Researcher: The target is a bacterial dodecin domain-containing protein: MKDKKKKKSKDEVISAASATESSGSVGSVARVTEIIASSPTSFEDAVAVGVARACKTLQNVTGAWVQDQKVDVADGKITAFRVNLKVTFILND

The starting antibody Fv is: VH: QVQLQESGPGLVKPSQTLSLTCSFSGFSLSTFFVGVGWIRQPSGKGLEWLAHIRGTGTIMYNPSLKSRLTISKDTSKNQVSLKITSVTAADTAVYFCARVILTNPGYSSWGQGTLVTVSS VL: DIQMTQSTSSLSASVGDRVTITCRASQSIDNDLNWYQQKPGKAVKLLIYWANKLQSGVPSRFSGSGSGTDYTLTISSLQQEDFATYFCQQSYTGPSTFGQGTKLEIK

In silico complex, binder last:
Amino acid sequence: MKDKKKKKSKDEVISAASATESSGSVGSVARVTEIIASSPTSFEDAVAVGVARACKTLQNVTGAWVQDQKVDVADGKITAFRVNLKVTFILND
Amino acid sequence: QVQLQESGPGLVKPSQTLSLTCSFSGFSLSTFFVGVGWIRQPSGKGLEWLAHIRGTGTIMYNPSLKSRLTISKDTSKNQVSLKITSVTAADTAVYFCARVILTNPGYSSWGQGTLVTVSS
Amino acid sequence: DIQMTQSTSSLSASVGDRVTITCRASQSIDNDLNWYQQKPGKAVKLLIYWANKLQSGVPSRFSGSGSGTDYTLTISSLQQEDFATYFCQQSYTGPSTFGQGTKLEIK
Repeated sequence: MKDKKKKKSKDEVISAASATESSGSVGSVARVTEIIASSPTSFEDAVAVGVARACKTLQNVTGAWVQDQKVDVADGKITAFRVNLKVTFILND
Repeated sequence: QVQLQESGPGLVKPSQTLSLTCSFSGFSLSTFFVGVGWIRQPSGKGLEWLAHIRGTGTIMYNPSLKSRLTISKDTSKNQVSLKITSVTAADTAVYFCARVILTNPGYSSWGQGTLVTVSS
Repeated sequence: DIQMTQSTSSLSASVGDRVTITCRASQSIDNDLNWYQQKPGKAVKLLIYWANKLQSGVPSRFSGSGSGTDYTLTISSLQQEDFATYFCQQSYTGPSTFGQGTKLEIK
């Protein structure tokens, strides 16, 4: 059983990767999409949740950039750990 | 090679606490994309998800049973434990533990299950 | 809670048949649907995750399809080892829930 992650409301932002690709094949193109994920436990868990959700709908996910880390606070306590991720995936044809 | 094995008491009297242990090998809960869950199956019936703990420490319980369940992990021993308090005949079932990897969801590896009978 | 219904509790078929097992969710589950195979004396085996992704090591005769509330497991050419009970599971929202199972028996 897998925990259902909080769905992020982030609009997908697409930019072309400018680096030579490291996918192990002759020239390829990567796309980057931006997502926001959260966890009640830690930033590490939030990254895991975000990458897992990206792998559900995207093929050939190869990595993710952690762009920002933020926390939610209520009554002097941290209530959520949030990450803004730029997820990289390789386009095939 | 991933393996999981459940151990439990076999027979438990009503109102007592049921304690179960999942011992596993071939993976570690120090890997934060990994989790272990508990699923049970009463005789001749379907599967009921009970609880899940991730290597990060994130815990989820079935809300209908939450007040009676406690899941914990011992990462160094490769063990996950489940306790169910105040058991009744309705808790008689085969209990399974199983591994999930968040990036490849579903419970991908299961133990063989252990039968627990609640009887006077 | 999301109820998962497998309308057929038992299904008879012969080796070589194309078999379809269905699963319906009480609300849309966004393809967060897994299929499992259970045989007596053996560990439960994950076949399909995210509705249509084949788990590593599972024969290609198994496939999954569907969307929204209606999902299907297909075995394209039934083999002797495929006689078992099949469960669907939603992992869209907690608590995760299973269908009651469909037992596939030899005709």

Modeller: All structures and binding effects discussed here are computed, not measured.

Researcher: Numbering each chain sequentially, does heavy-chain L102E/light-chain Y92E undermine what the starting design does well?

Modeller: Yes, it weakens predicted binding. Heavy-chain Leu102 originally rests against target Ala48, while light-chain Tyr92 has no steady contact. With both glutamates, the binder cannot be placed reliably. A charge beside nonpolar Ala48 may be costly, but neither mutation is tested alone. The starting design remains our reference.

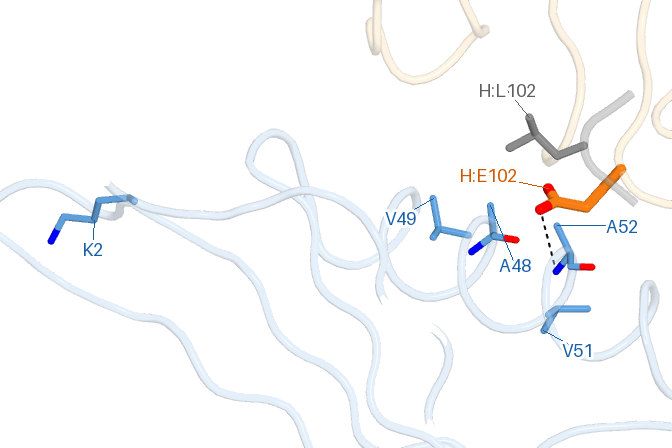
Heavy-chain L102E near target Ala48, Val49 and Ala52, with the old side chain gray, the new one orange and target residues blue. Throughout, dashed lines are the polar contacts of just the one model drawn; the text counts only contacts that most of the models share.

Researcher: Up, down or flat: how does heavy-chain M60Y affect binding?

Modeller: About flat, as predicted. Met60 in CDR-H2 only grazes target Asp3. Tyrosine packs against it, and heavy-chain Thr103 gains contact with target Cys55, yet the added packing brings no clear benefit. The reference keeps methionine.

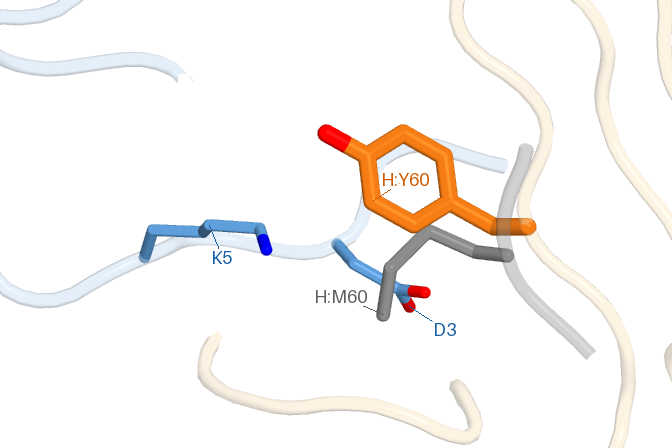
Heavy-chain M60Y beside target Asp3 and Lys5.

Researcher: Is heavy-chain V100F favourable or unfavourable for binding?

Modeller: Favourable, by prediction. Val100 in CDR-H3 brushes target Met1, and the larger phenylalanine has no steady target contact in this variant, so the contacts do not explain the gain. This becomes the reference.

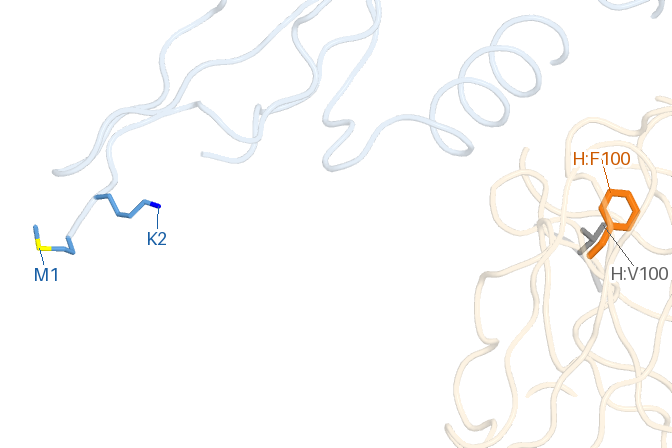
Heavy-chain V100F with target Met1 and Lys2.

Researcher: How would binding shift with heavy-chain R54N/light-chain W50D?

Modeller: It is expected to weaken sharply. Heavy-chain Arg54 forms a salt bridge with target Asp45, and light-chain Trp50 lies against target Cys55 and Lys56. The variant has no dependable binding arrangement. Losing either the positive charge or the broad aromatic face could be responsible. Neither mutation is kept.

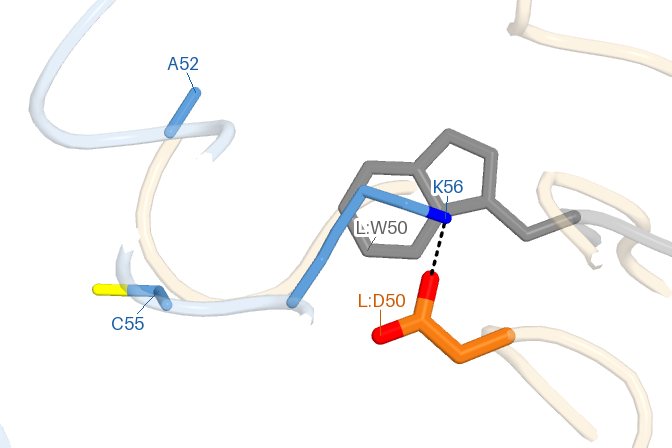
Light-chain W50D near target Ala52, Cys55 and Lys56.

Researcher: Is heavy-chain F32I/T58H harmful or helpful?

Modeller: Very helpful, the predictions suggest. In CDR-H1, Phe32 hardly reaches target Ala48, whereas isoleucine packs against both Glu44 and Ala48 on the target helix. In CDR-H2, Thr58 hydrogen-bonds to target Thr41 and Asp45. Histidine keeps the Thr41 bond and packs against target Pro40, Thr41 and Asp45. Heavy-chain Thr56 also gains contact with target Glu44. A closer fit along the helix and adjoining loop probably helps, though the credit cannot be divided. Both mutations enter the reference.

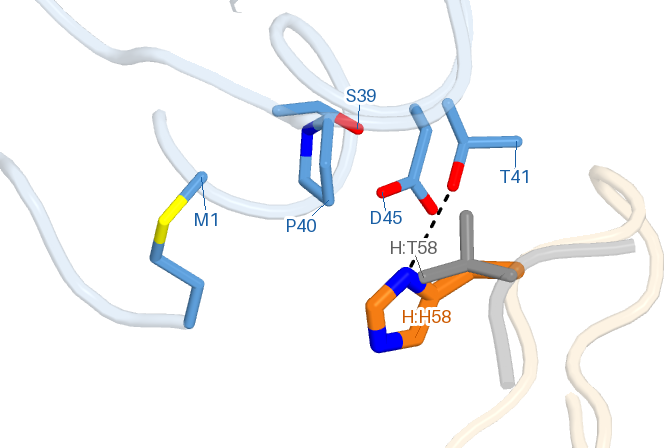
Heavy-chain T58H beside target Pro40, Thr41 and Asp45.

Researcher: Does heavy-chain I32N weaken binding?

Modeller: Yes, predicted binding falls steeply. Isoleucine sits against target Glu44 and Ala48, but with asparagine the binder's placement is uncertain. The two are similar in size, which suggests that this spot needs a nonpolar surface. Ile32 stays.

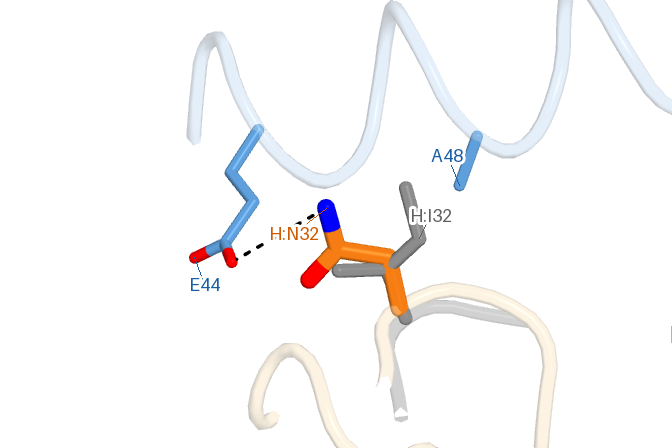
Heavy-chain I32N with target Glu44 and Ala48.

Researcher: Does heavy-chain T31N undermine what the reference does well?

Modeller: No, it builds on it, with better predicted binding. Neither threonine nor asparagine at this CDR-H1 position touches the target consistently, so the contacts offer no explanation. Asn31 joins the reference.

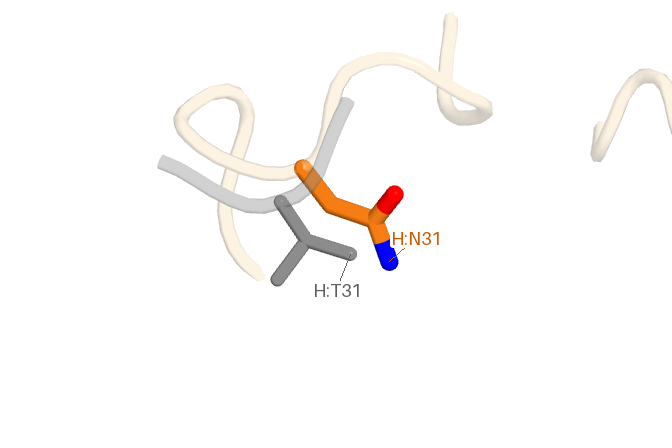
Heavy-chain T31N, with no target residue near enough to draw.

Researcher: Does binding go up, down or stay flat with heavy-chain R54Y?

Modeller: Down, by a large predicted margin. In the current reference, Arg54 in CDR-H2 forms salt bridges with target Asp3 and Asp45. With tyrosine, no convincing complex emerges. An uncharged ring cannot replace those bridges, so the positive charge likely matters, which also fits the variant containing R54N. Arginine is retained.

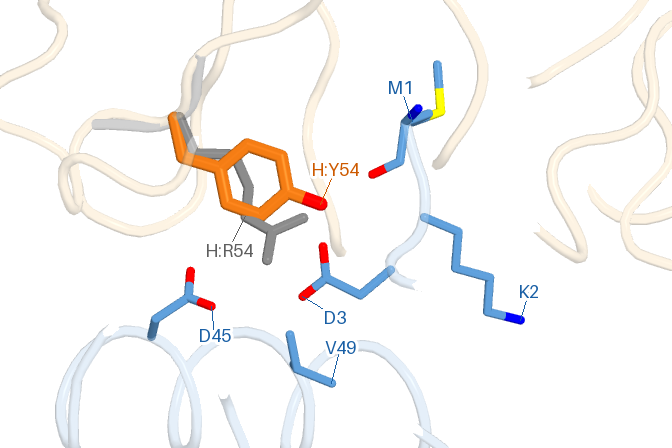
Heavy-chain R54Y, laid onto the reference's pose, near target Asp3, Asp45 and Val49.

Researcher: Would you call heavy-chain G106M favourable or unfavourable?

Modeller: Strongly unfavourable, as modelled. Gly106 in CDR-H3 just skims target Met1. Methionine makes no lasting target contact, and light-chain Trp50 loses its packing against target Cys55. The loop may need glycine's small size or backbone freedom, and the reference keeps it.

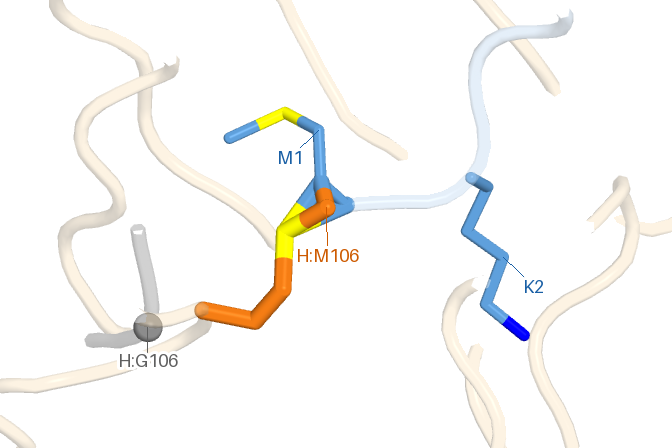
Heavy-chain G106M near target Met1 and Lys2.

Researcher: How would binding shift if the binder took on heavy-chain L102V/light-chain S91Q?

Modeller: It is predicted to weaken. Heavy-chain Val102 keeps leucine's contact with target Ala48 and adds Ala52, while heavy-chain Thr103 picks up target Val51. However, light-chain Ser91 in CDR-L3 nestles against target Met1, and glutamine loses that contact. The longer side chain may fit poorly there, but its effect cannot be separated from valine's. The reference is unchanged.

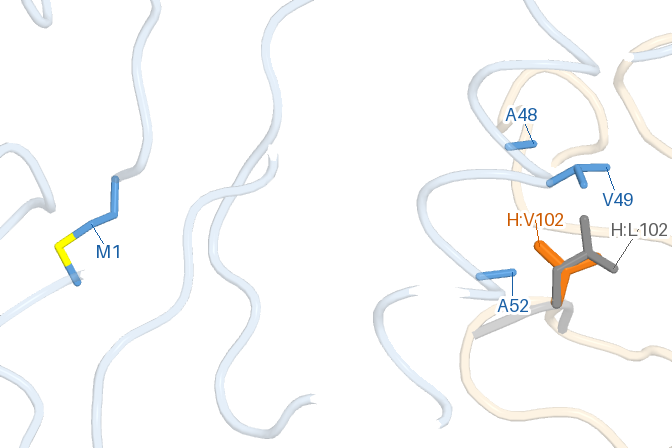
Heavy-chain L102V with target Ala48, Val49 and Ala52.

Researcher: Is heavy-chain G106Y harmful or helpful?

Modeller: Very harmful, according to the prediction. Glycine's faint contact with target Met1 gives way to a tyrosine with no steady target partner. The binder shifts, and heavy-chain His58 loses its hydrogen bond to target Thr41. As with methionine, bulk here seems to disturb contacts elsewhere. Gly106 stays.

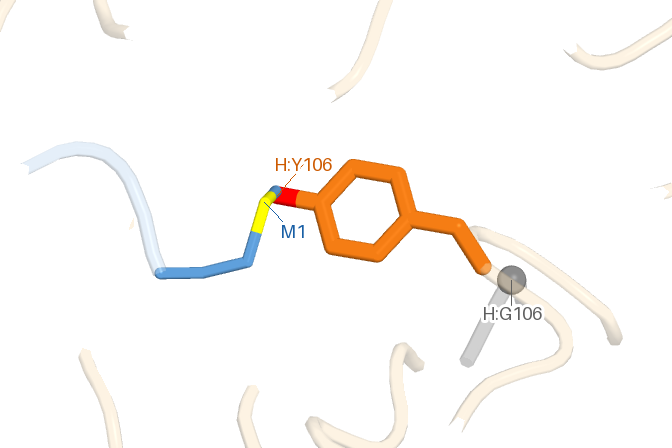
Heavy-chain G106Y beside target Met1.

Researcher: Does heavy-chain L102A/light-chain T93V weaken binding?

Modeller: Yes, computed binding is much weaker. Heavy-chain Leu102 packs against target Ala48, whereas alanine merely grazes target Ala52. Light-chain Thr93 lightly touches target Lys2 and Lys4, and valine holds neither. Lost nonpolar packing on the helix is a plausible cause, although the light-chain mutation may contribute. Both are set aside.

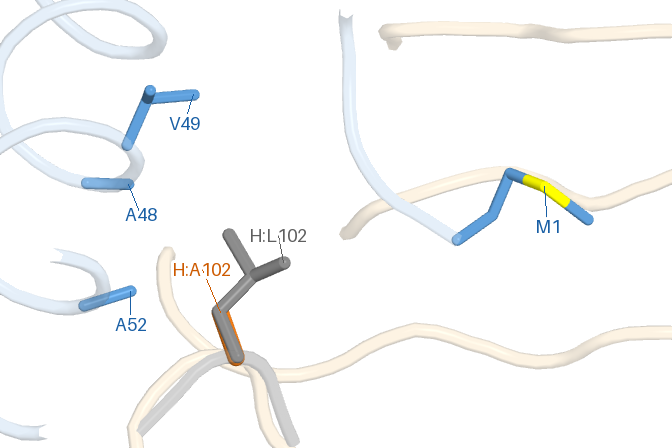
Heavy-chain L102A near target Ala48, Val49 and Ala52.

Researcher: Does heavy-chain T103N undermine the reference's hold on the target?

Modeller: Yes, the predicted loss is large. Thr103 in CDR-H3 fits against target Ala52 and Cys55, while asparagine only brushes these and target Val51. Threonine's methyl-bearing branch probably suits this nonpolar patch better than a polar amide does. Thr103 remains.

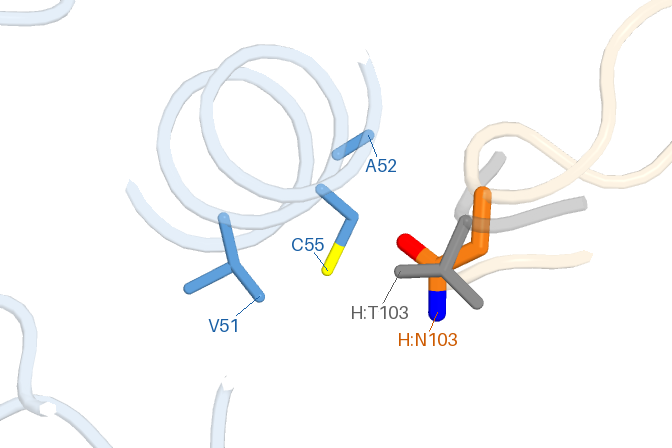
Heavy-chain T103N with target Val51, Ala52 and Cys55.

Researcher: Up, down or flat: what does heavy-chain M60Y do in the current reference?

Modeller: Far down, in the prediction. Met60 now packs against target Asp3, and tyrosine fails to keep that contact. Heavy-chain Thr56 also loses its packing against target Glu44 and Asp45 and its hydrogen bond to Asp45. The same mutation looks neutral in the starting design, so its effect appears to depend on its surroundings. Perhaps heavy-chain His58, now nearby, leaves less room for a ring. Met60 stays.

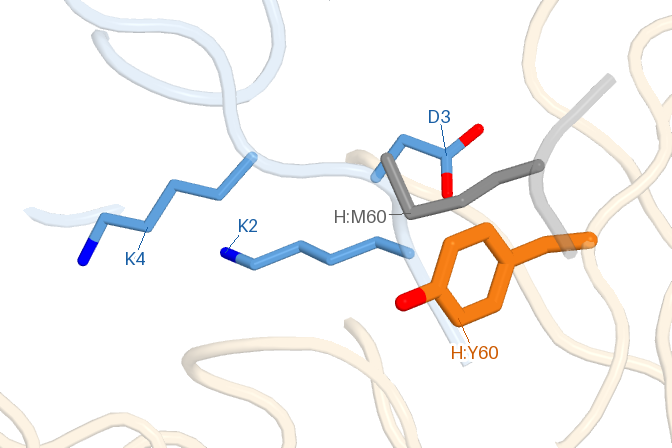
Heavy-chain M60Y near target Lys2, Asp3 and Lys4.

Researcher: Is heavy-chain T56F favourable or unfavourable?

Modeller: Highly unfavourable for predicted binding. Thr56 in CDR-H2 lies against target Glu44 and Asp45 and hydrogen-bonds to the latter. Phenylalanine retains only the Glu44 contact, the binder moves, and heavy-chain His58 loses its bond to target Thr41. A small hydroxyl-bearing side chain seems better suited to this acidic patch than a bulky ring. Threonine is kept.

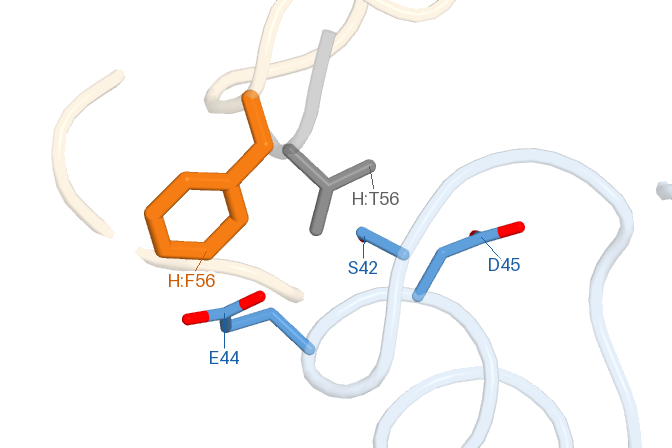
Heavy-chain T56F beside target Ser42, Glu44 and Asp45.

Researcher: Which design comes out best overall?

Modeller: The one carrying heavy-chain T31N/F32I/T58H/V100F, with the light chain unchanged. It is predicted to bind far better than the start, and its interface is confidently modelled. Its sequence is: VH: QVQLQESGPGLVKPSQTLSLTCSFSGFSLSNIFVGVGWIRQPSGKGLEWLAHIRGTGHIMYNPSLKSRLTISKDTSKNQVSLKITSVTAADTAVYFCARFILTNPGYSSWGQGTLVTVSS VL: DIQMTQSTSSLSASVGDRVTITCRASQSIDNDLNWYQQKPGKAVKLLIYWANKLQSGVPSRFSGSGSGTDYTLTISSLQQEDFATYFCQQSYTGPSTFGQGTKLEIK

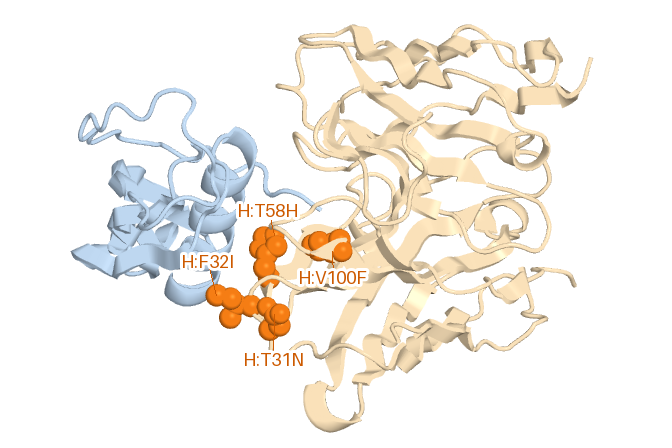
The whole final complex, with the target pale blue, the binder pale orange and side chains that differ from the start as orange spheres.

Researcher: What does this target want from a binder?

Modeller: The predictions favour nonpolar packing along the target helix. Heavy-chain Ile32, Phe33 and Leu102 gather around target Ala48, while heavy-chain Thr103 covers target Ala52 and Cys55. Light-chain Trp50 supplies an aromatic face for target Cys55 and Lys56.

Around that patch, they favour complementary charges and hydrogen bonds. Heavy-chain Arg54 pairs with target Asp3 and Asp45, and light-chain Asp30 and Asp32 pair with target Lys56, with Asp32 also reaching target Lys2. Heavy-chain Thr56 bonds to target Asp45, and heavy-chain His58 to target Asp3 and Thr41. Flexible heavy-chain Met60 also rests against target Asp3. In the final complex, heavy-chain His52, Phe100 and Tyr107 and light-chain Ser91 form a largely aromatic seat for target Met1. Heavy-chain Asn31 is favoured without any steady contact.

On the heavy chain, the predictions argue against asparagine at 32 or 103, loss of the charge at 54, phenylalanine at 56, tyrosine at 60 in this design, and bulk at 106. They also support keeping Leu102, though its replacements appear only alongside other mutations.